# Side-chain changes in a minibinder against a NifU domain protein

The target was the bacterial NIF system FeS cluster assembly NifU N-terminal domain-containing protein.

Target sequence: MKVAEYVKQGLKNFVEAEEEGLKGSCTEGCHRVTVFVKKENGKVVDCKFNATKRCKKLLAITDYMCELVKKKGTEPTKEEILSLFPEEKERDKMENRADIALKALKEALS

Starting binder: GPLKSVDSISDKQLTEWFNEFVSQNKKFDDEDAYEFIAAKLIKNGYKFMVFREIDILFQMVDERLARYRAQ

The predicted pose of the binder on its target:
């Protein structure tokens, strides 16, 4: 699917305020993500994030990452995240945004 | 070394960087403009690490995008 289609459906995990739980952040250029996770029995059960609101690629990638981590209970791969967006042509940017999101998640889980 | 506050960037400098961007890019979206200006700020030693600083960038670039598109 396209990033624009994902964002149009509505983000499920986006928050503007601080959340309880484990926190991680990553900033590169104008792209910033902060992730808030809750764990139960060693598995992630909740994943919320704040991110740069004008960066639709980052918003879509981070929201989908949070959906995957809640489903798996553990960190997804970059390939699993990007597999939802095969139609996006700017692949270098998509990979960069996934790296930013995953760095924030890794910090939260460390 | 002390990084410069994004609040301290001159209007003239920001306009010059924006004019450079549009001269190089015949077709672009808003994100392309934000990325270009952010790269200029970082290269020139401006502090650019938290949501507040990024929101200031977005406001400054949005103003120039609006003026450019109104021409």
């Amino acid at each position: 699917m396209k990033v624009a289609e994902y964002v149009k459906q509505g983000l499920k995990n986006f928050v503007e305020a601080e959340e309880e739980g484990l926190k991680g952040s990553c900033t590169e250029g104008c792209h910033r993500v902060t992730v808030f996770v809750k764990k139960e029995n060693g598995k992630v059960v909740d994943c919320k994030f704040n991110a740069t609101k004008r960066c639709k690629k980052l918003l879509a990638i981070t929201d989908y990452m949070c959906e995957l981590v809640k489903k798996k209970g553990t960190e997804p791969t970059k390939e699993e995240i990007l597999s939802l967006f095969p139609e996006e042509k700017e692949r270098d940017k998509m990979e960069n945004r996934a790296d930013i999101a995953l760095k924030a998640l890794k910090e939260a889980l460390s | 070394g002390p990084l410069k506050s994004v609040d301290s960037i001159s209007d003239k400098q920001l306009t010059e960087w924006f004019n450079e961007f549009v001269s190089q890019n015949k077709k672009f979206d808003d994100e392309d403009a934000y990325e270009f200006i952010a790269a200029k700020l970082i290269k020139n030693g401006y502090k650019f690490m938290v949501f507040r600083e990024i929101d200031i960038l977005f406001q400054m670039v949005d103003e120039r995008l609006a003026r450019y598109r109104a021409q």

All structures here were computed, so every effect on binding is a prediction rather than a measurement.

## Step 1: E31->N and M49->W

Together, E31->N and M49->W weakened predicted binding to the target. On the binder's second helix, E31 had rested against target H31 and formed a salt bridge with target R97. M49, in the following loop, had made backbone hydrogen bonds to target T27 and R32. The variant could not be placed reliably, so either the lost charge or the bulky indole may have been responsible. The starting design remained the baseline.

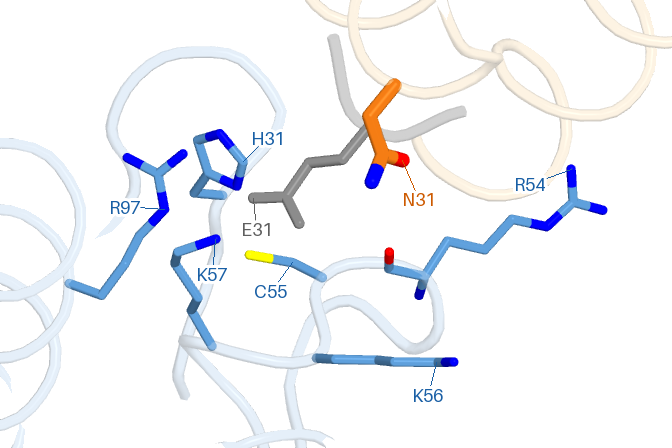
E31->N near target H31, K57 and R97, with the old side chain in gray, the new one in orange and target residues in blue. Throughout, dashed lines are the polar contacts of just the one model drawn; the discussion ignores those that don't recur across predictions.

## Step 2: L57->M

Introducing L57->M into the binder raised its predicted affinity. This position on the third helix only grazed target C30, whether as leucine or as the more flexible methionine, so the contacts did not explain the gain. M57 was carried forward in the new baseline.

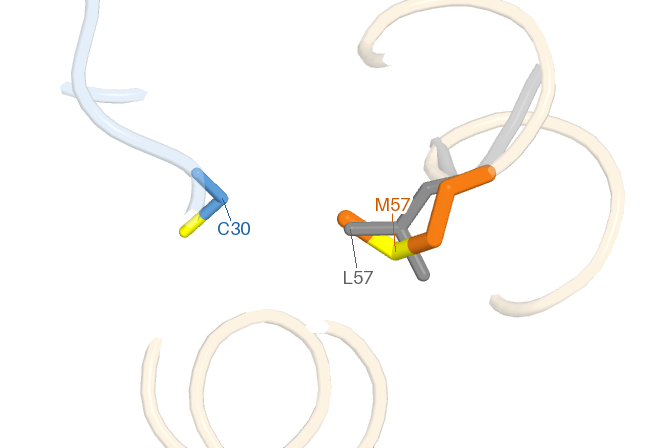
L57->M beside target C30.

## Step 3: E35->Q and F58->W

As for E35->Q with F58->W, the pair greatly weakened predicted affinity. Binder E35 had hydrogen-bonded to target H31 and paired with the positive charges of target K93 and R97, while binder F58 had lain against target T52 and R54. No dependable pose emerged. Glutamine cannot form salt bridges and tryptophan needs more room than phenylalanine, but the two effects could not be separated. Neither mutation was kept.

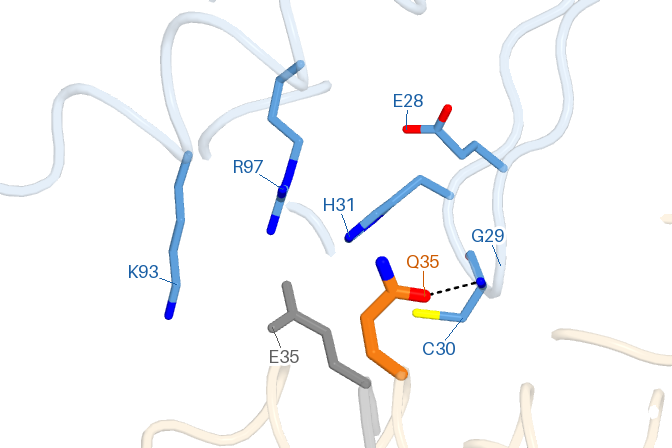
E35->Q with target H31, K93, R97 and nearby residues.

## Step 4: E35->D and M49->D

The variant carrying E35->D and M49->D was predicted to be far less able to bind than the baseline, and was dropped. D35 kept the links to target H31 and R97 but lost target K93, plausibly because aspartate is a methylene shorter. D49 made no lasting contact in this model.

Elsewhere, binder Y34 lost its hydrogen bond to target R54 and binder F51 came away from target A51 and T52, although binder M57 settled against target C30. This step alone could not assign the damage to either mutation.

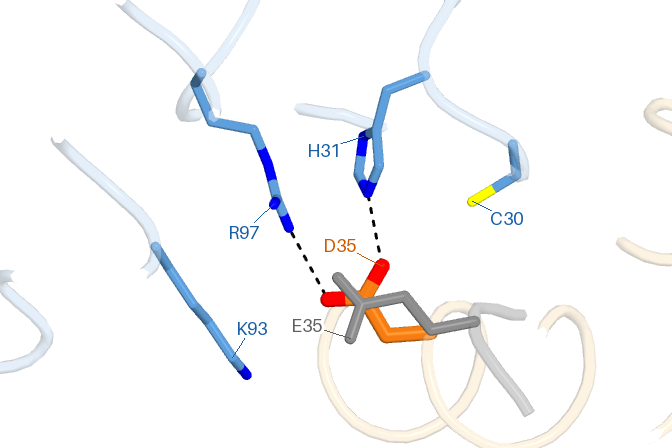
E35->D among target C30, H31, K93 and R97.

## Step 5: F51->E and D62->Y

With F51->E and D62->Y, the binder fell far short of the baseline in predicted binding. Both sites lay on the third helix, where F51 had covered target R32, N50, A51 and T52, and D62 had formed a salt bridge with target R54. The variant's position on the target was uncertain. Replacing a packed ring with a carboxylate and removing an ion pair could each have been costly, and both mutations were discarded.

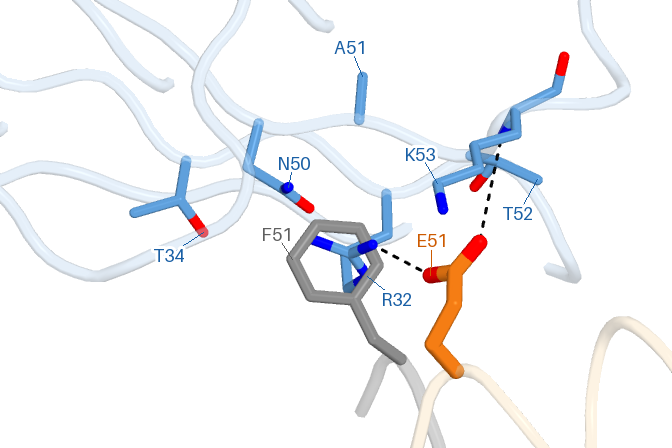
F51->E facing target R32, T34 and N50 through K53.

## Step 6: M49->F and D62->T

Once M49->F and D62->T were made, the binder was expected to grip the target far more loosely than the baseline did. Without a trustworthy pose, the fate of the backbone hydrogen bonds from binder position 49 to target T27 and R32 was unknown. Threonine could not reproduce the salt bridge from D62 to target R54, though the new ring in the loop may also have mattered. The baseline stood.

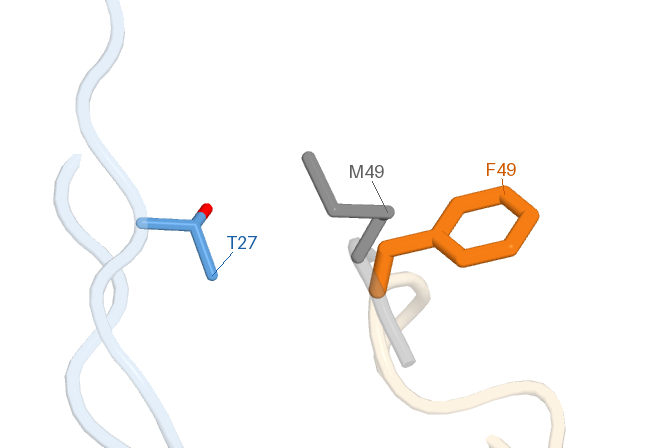
M49->F next to target T27.

## Step 7: D32->E

D32->E weakened modelled binding and was not kept. On the second helix, D32 had formed a salt bridge with target K93, whereas E32 only brushed that lysine. Binder F51 and I54 also lost their packing against target T52. Since the charge was unchanged, the likely problem was geometry, with the longer side chain placing its carboxylate less favorably.

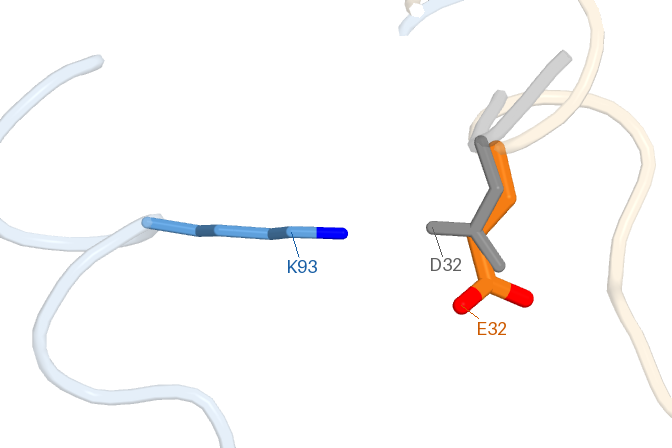
D32->E beside target K93.

## Step 8: D62->A

Introducing D62->A sharply lowered the binder's predicted affinity. Alanine removed the carboxylate that had paired with target R54, and no convincing bound arrangement remained. As a lone mutation, it pointed to that salt bridge as an anchor, and suggested that losing D62 could have been enough to explain steps 5 and 6, without clearing the other mutations there. D62 stayed.

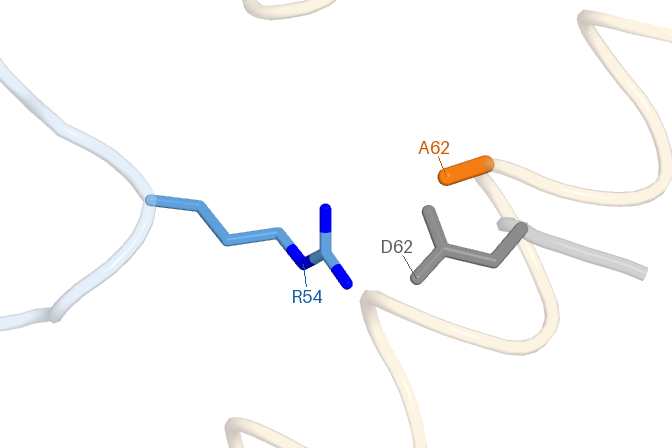
D62->A opposite target R54.

## Step 9: F51->L

In the case of F51->L, computed affinity weakened. Leucine still lay against target R32 but gave up target N50, A51 and T52, suggesting that it could not span the surface covered by the flat ring. The hydrogen bonds from binder Y34 to target R54 and from the binder M49 backbone to target T27 also disappeared. Binder E31 traded its packing against target H31 for a hydrogen bond to the backbone of target K56. Phenylalanine was retained.

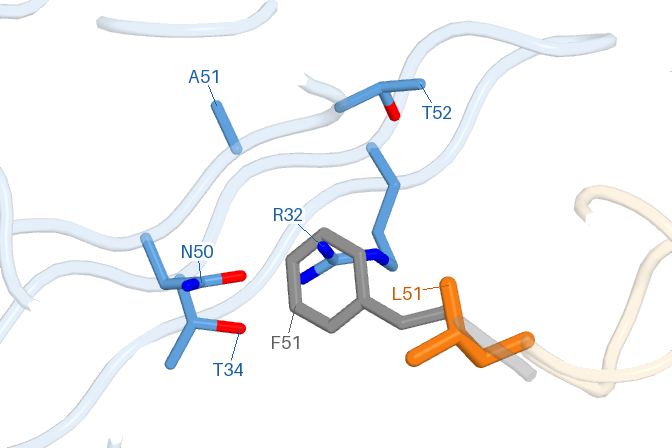
F51->L with target R32, T34, N50, A51 and T52.

## Step 10: F48->W and D62->M

The F48->W and D62->M variant was predicted to be much less able to bind, and was set aside. In the binder's loop, F48 had rested against target G29 and C30. The variant had no reliable pose, but methionine could not have supplied the charge that D62 offered target R54. Because removing D62 alone had already been so damaging, the result said little about tryptophan at position 48.

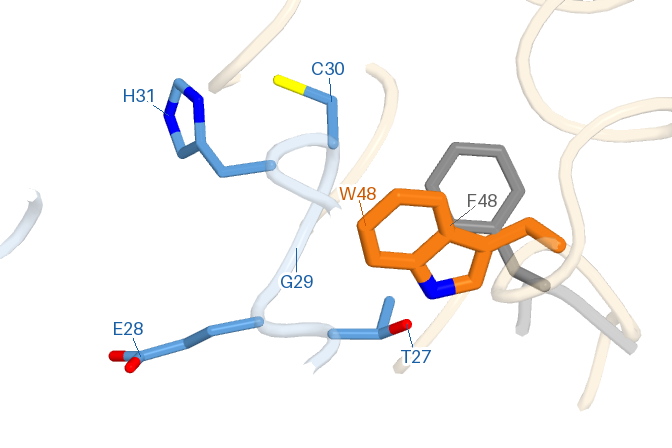
F48->W near target T27 through H31, with the variant laid onto the earlier design's pose.

## Step 11: M49->Y and F51->T

Assessed with M49->Y and F51->T, the binder underperformed the baseline by a wide predicted margin. Y49 did not maintain the backbone hydrogen bonds to target T27 and R32. T51 hydrogen-bonded to target R32 but lacked the broad packing of phenylalanine. Binder I54 also lost its packing with target R32 and T52, as did binder E31 with target H31. The new polar contact apparently could not repay these losses, and neither mutation was carried forward.

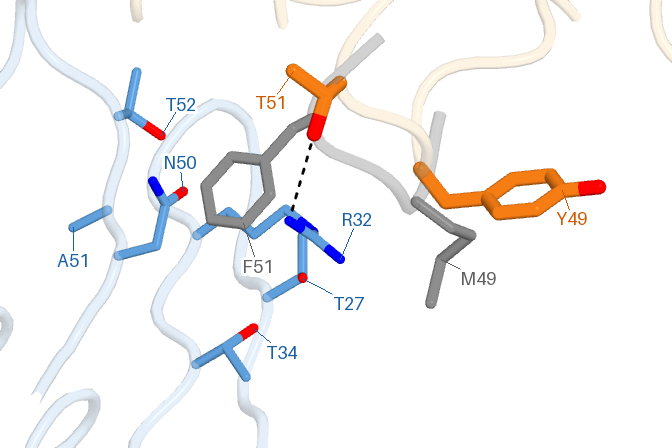
F51->T and M49->Y with target T27, R32, T34 and N50 through T52.

## Step 12: E31->V and M57->R

Once E31->V and M57->R were in place, the predicted grip was far looser than the baseline's. In the baseline, E31 lay against target H31 and formed salt bridges with target K57 and R97, while binder M57 just reached target C30. The variant could not be positioned with confidence. Removing an acid and adding a base both made the binder more positive, which probably suited this lysine- and arginine-rich site poorly. Both mutations were rejected.

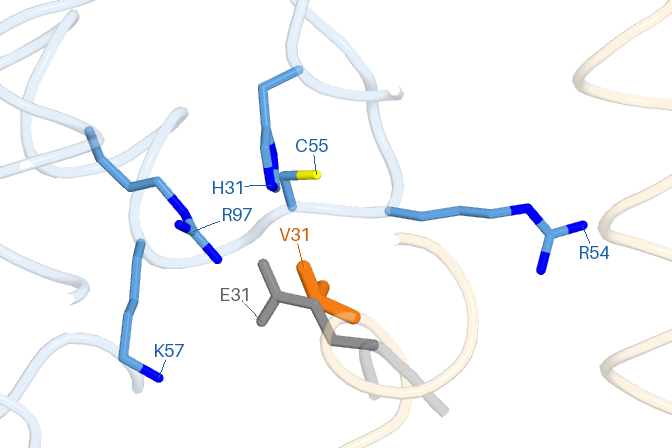
E31->V among target H31, R54, C55, K57 and R97.

## Step 13: S5->P and F48->L

S5->P with F48->L strengthened predicted binding. Position 5, in a loop near the binder's N terminus, had no persistent target contact before or after. Where F48 had packed against target G29 and C30, L48 only skimmed target T27 and G29. Binder I42 gained packing against target G29, while binder E31 lost it against target H31.

The smaller leucine may have let its neighbors settle, or proline may have stiffened its own loop, but neither was tested alone. Both entered the baseline.

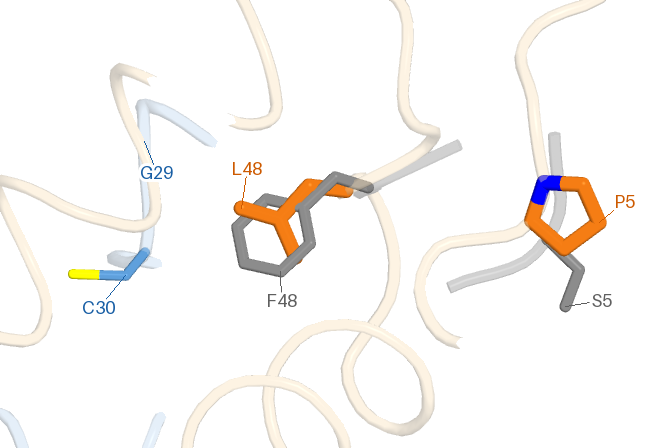
F48->L and S5->P, shown with target G29 and C30.

## Step 14: M49->D and V50->T

Introducing M49->D and V50->T raised predicted affinity, and both were carried forward. D49 preserved the backbone hydrogen bonds to target T27 and R32, and added a further hydrogen bond to that threonine and a salt bridge to that arginine. T50, like the valine before it, made only glancing contact with target R32.

The contacts pointed toward D49, although no variant isolated it. The same aspartate had found no stable partner in step 4, where it accompanied E35->D and lacked P5, L48 and T50, so its value seemed to depend on its surroundings.

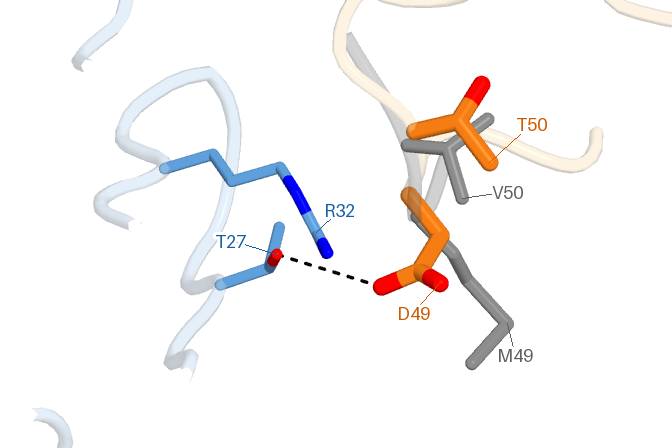
M49->D and V50->T beside target T27 and R32.

## Step 15: D49->S and F51->V

For D49->S combined with F51->V, predicted affinity dropped steeply. Serine lost the aspartate's hydrogen bonds and salt bridge, leaving only a faint contact with target T27. F51 had by now spread across target R32, V33, T34, N50, A51 and T52, of which valine held only R32. Binder I42 left target G29 and binder I54 left target T52, although binder M57 gained packing against target C30. With both neighboring sites stripped at once, their shares of the loss were unclear. The baseline was unchanged.

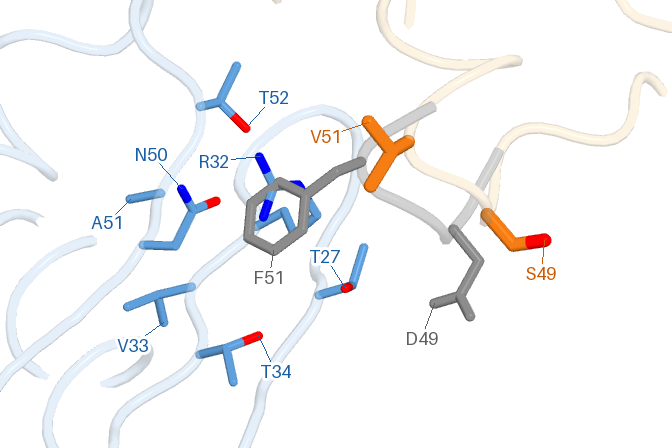
F51->V and D49->S with target T27, R32 through T34 and N50 through T52.

## Step 16: F51->I

The F51->I variant was predicted to be far less able to bind the target, and was discarded. Isoleucine kept contact with target R32, A51 and T52 but lost target V33, T34 and N50. As with leucine, hydrophobic character alone seemed insufficient: this patch, formed largely by target strands, apparently favored the reach and flat face of an aromatic ring.

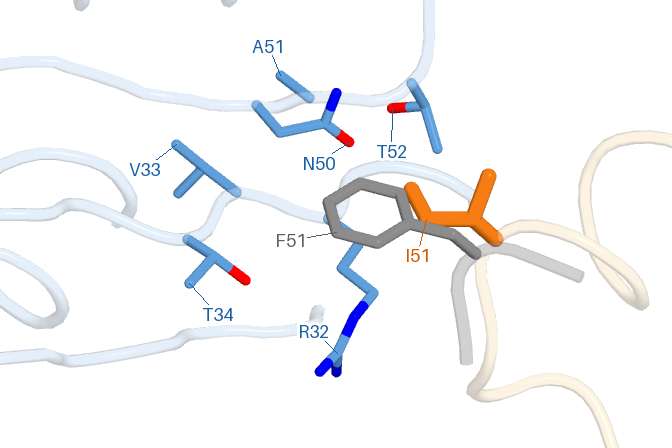
F51->I against target R32, V33, T34, N50, A51 and T52.

## Step 17: F58->Q

With F58->Q, the binder underperformed the baseline in modelled binding. On the third helix, F58 had packed against target C30, T52 and R54, and glutamine retained only the arginine. Binder Y34 also lost its hydrogen bond to target R54, and binder I54 its contact with target T52. The ring probably both filled this space and supported the neighboring contacts. F58 was kept.

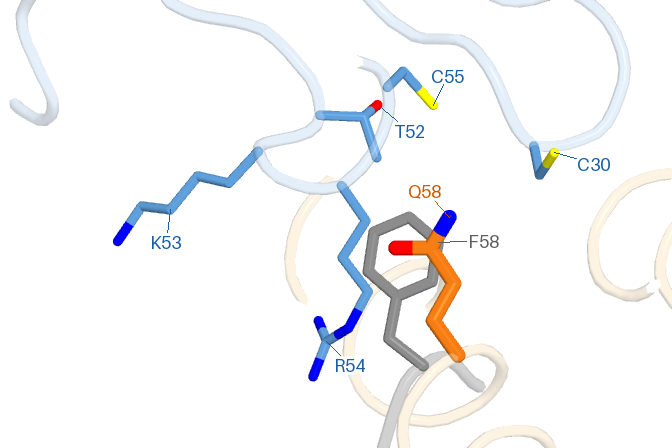
F58->Q with target C30 and T52 through C55.

## The design carrying S5->P, F48->L, M49->D, V50->T and L57->M

The best design overall was the baseline established at step 14. It was predicted to bind far better than the starting design, and its interface was modelled with confidence.

Final binder: GPLKPVDSISDKQLTEWFNEFVSQNKKFDDEDAYEFIAAKLIKNGYKLDTFREIDIMFQMVDERLARYRAQ

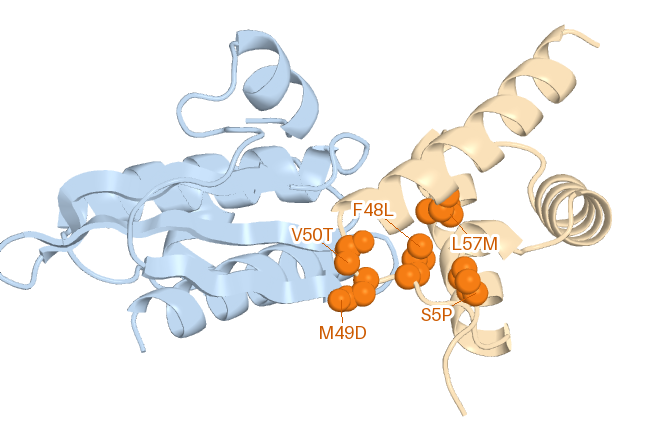
The whole final complex, with the target in pale blue, the binder in pale orange and side chains that differ from the start as orange spheres.

## What the predictions favored for this target

The predictions favored a binder that surrounded aromatic packing with acids facing the target's basic residues. Single mutations gave the clearest evidence. They supported phenylalanine at binder position 51, over target R32 to T34 and N50 to T52, and at position 58, against target C30, T52 and R54. They also supported aspartate at binder position 62 for target R54, and at position 32 for target K93.

Paired mutations gave less direct support for glutamates at binder positions 31 and 35, near target H31 and R97, and for aspartate at position 49, facing target T27 and R32. Binder Y34, A38, I42 and I54 completed the interface but were never varied. At its edge, methionine was preferred to leucine at binder position 57, and position 48 did not appear to need a ring.

The changes to avoid were removing the acid at binder position 62, lengthening the one at 32, and replacing the rings at 51 or 58 with smaller or polar side chains. Variants that neutralized binder E31 or E35, shortened E35, or put an aromatic residue at 49 also fared poorly, though always alongside another mutation. In these models, matching charge or hydrophobicity was not enough unless the side chain also had a suitable length and shape.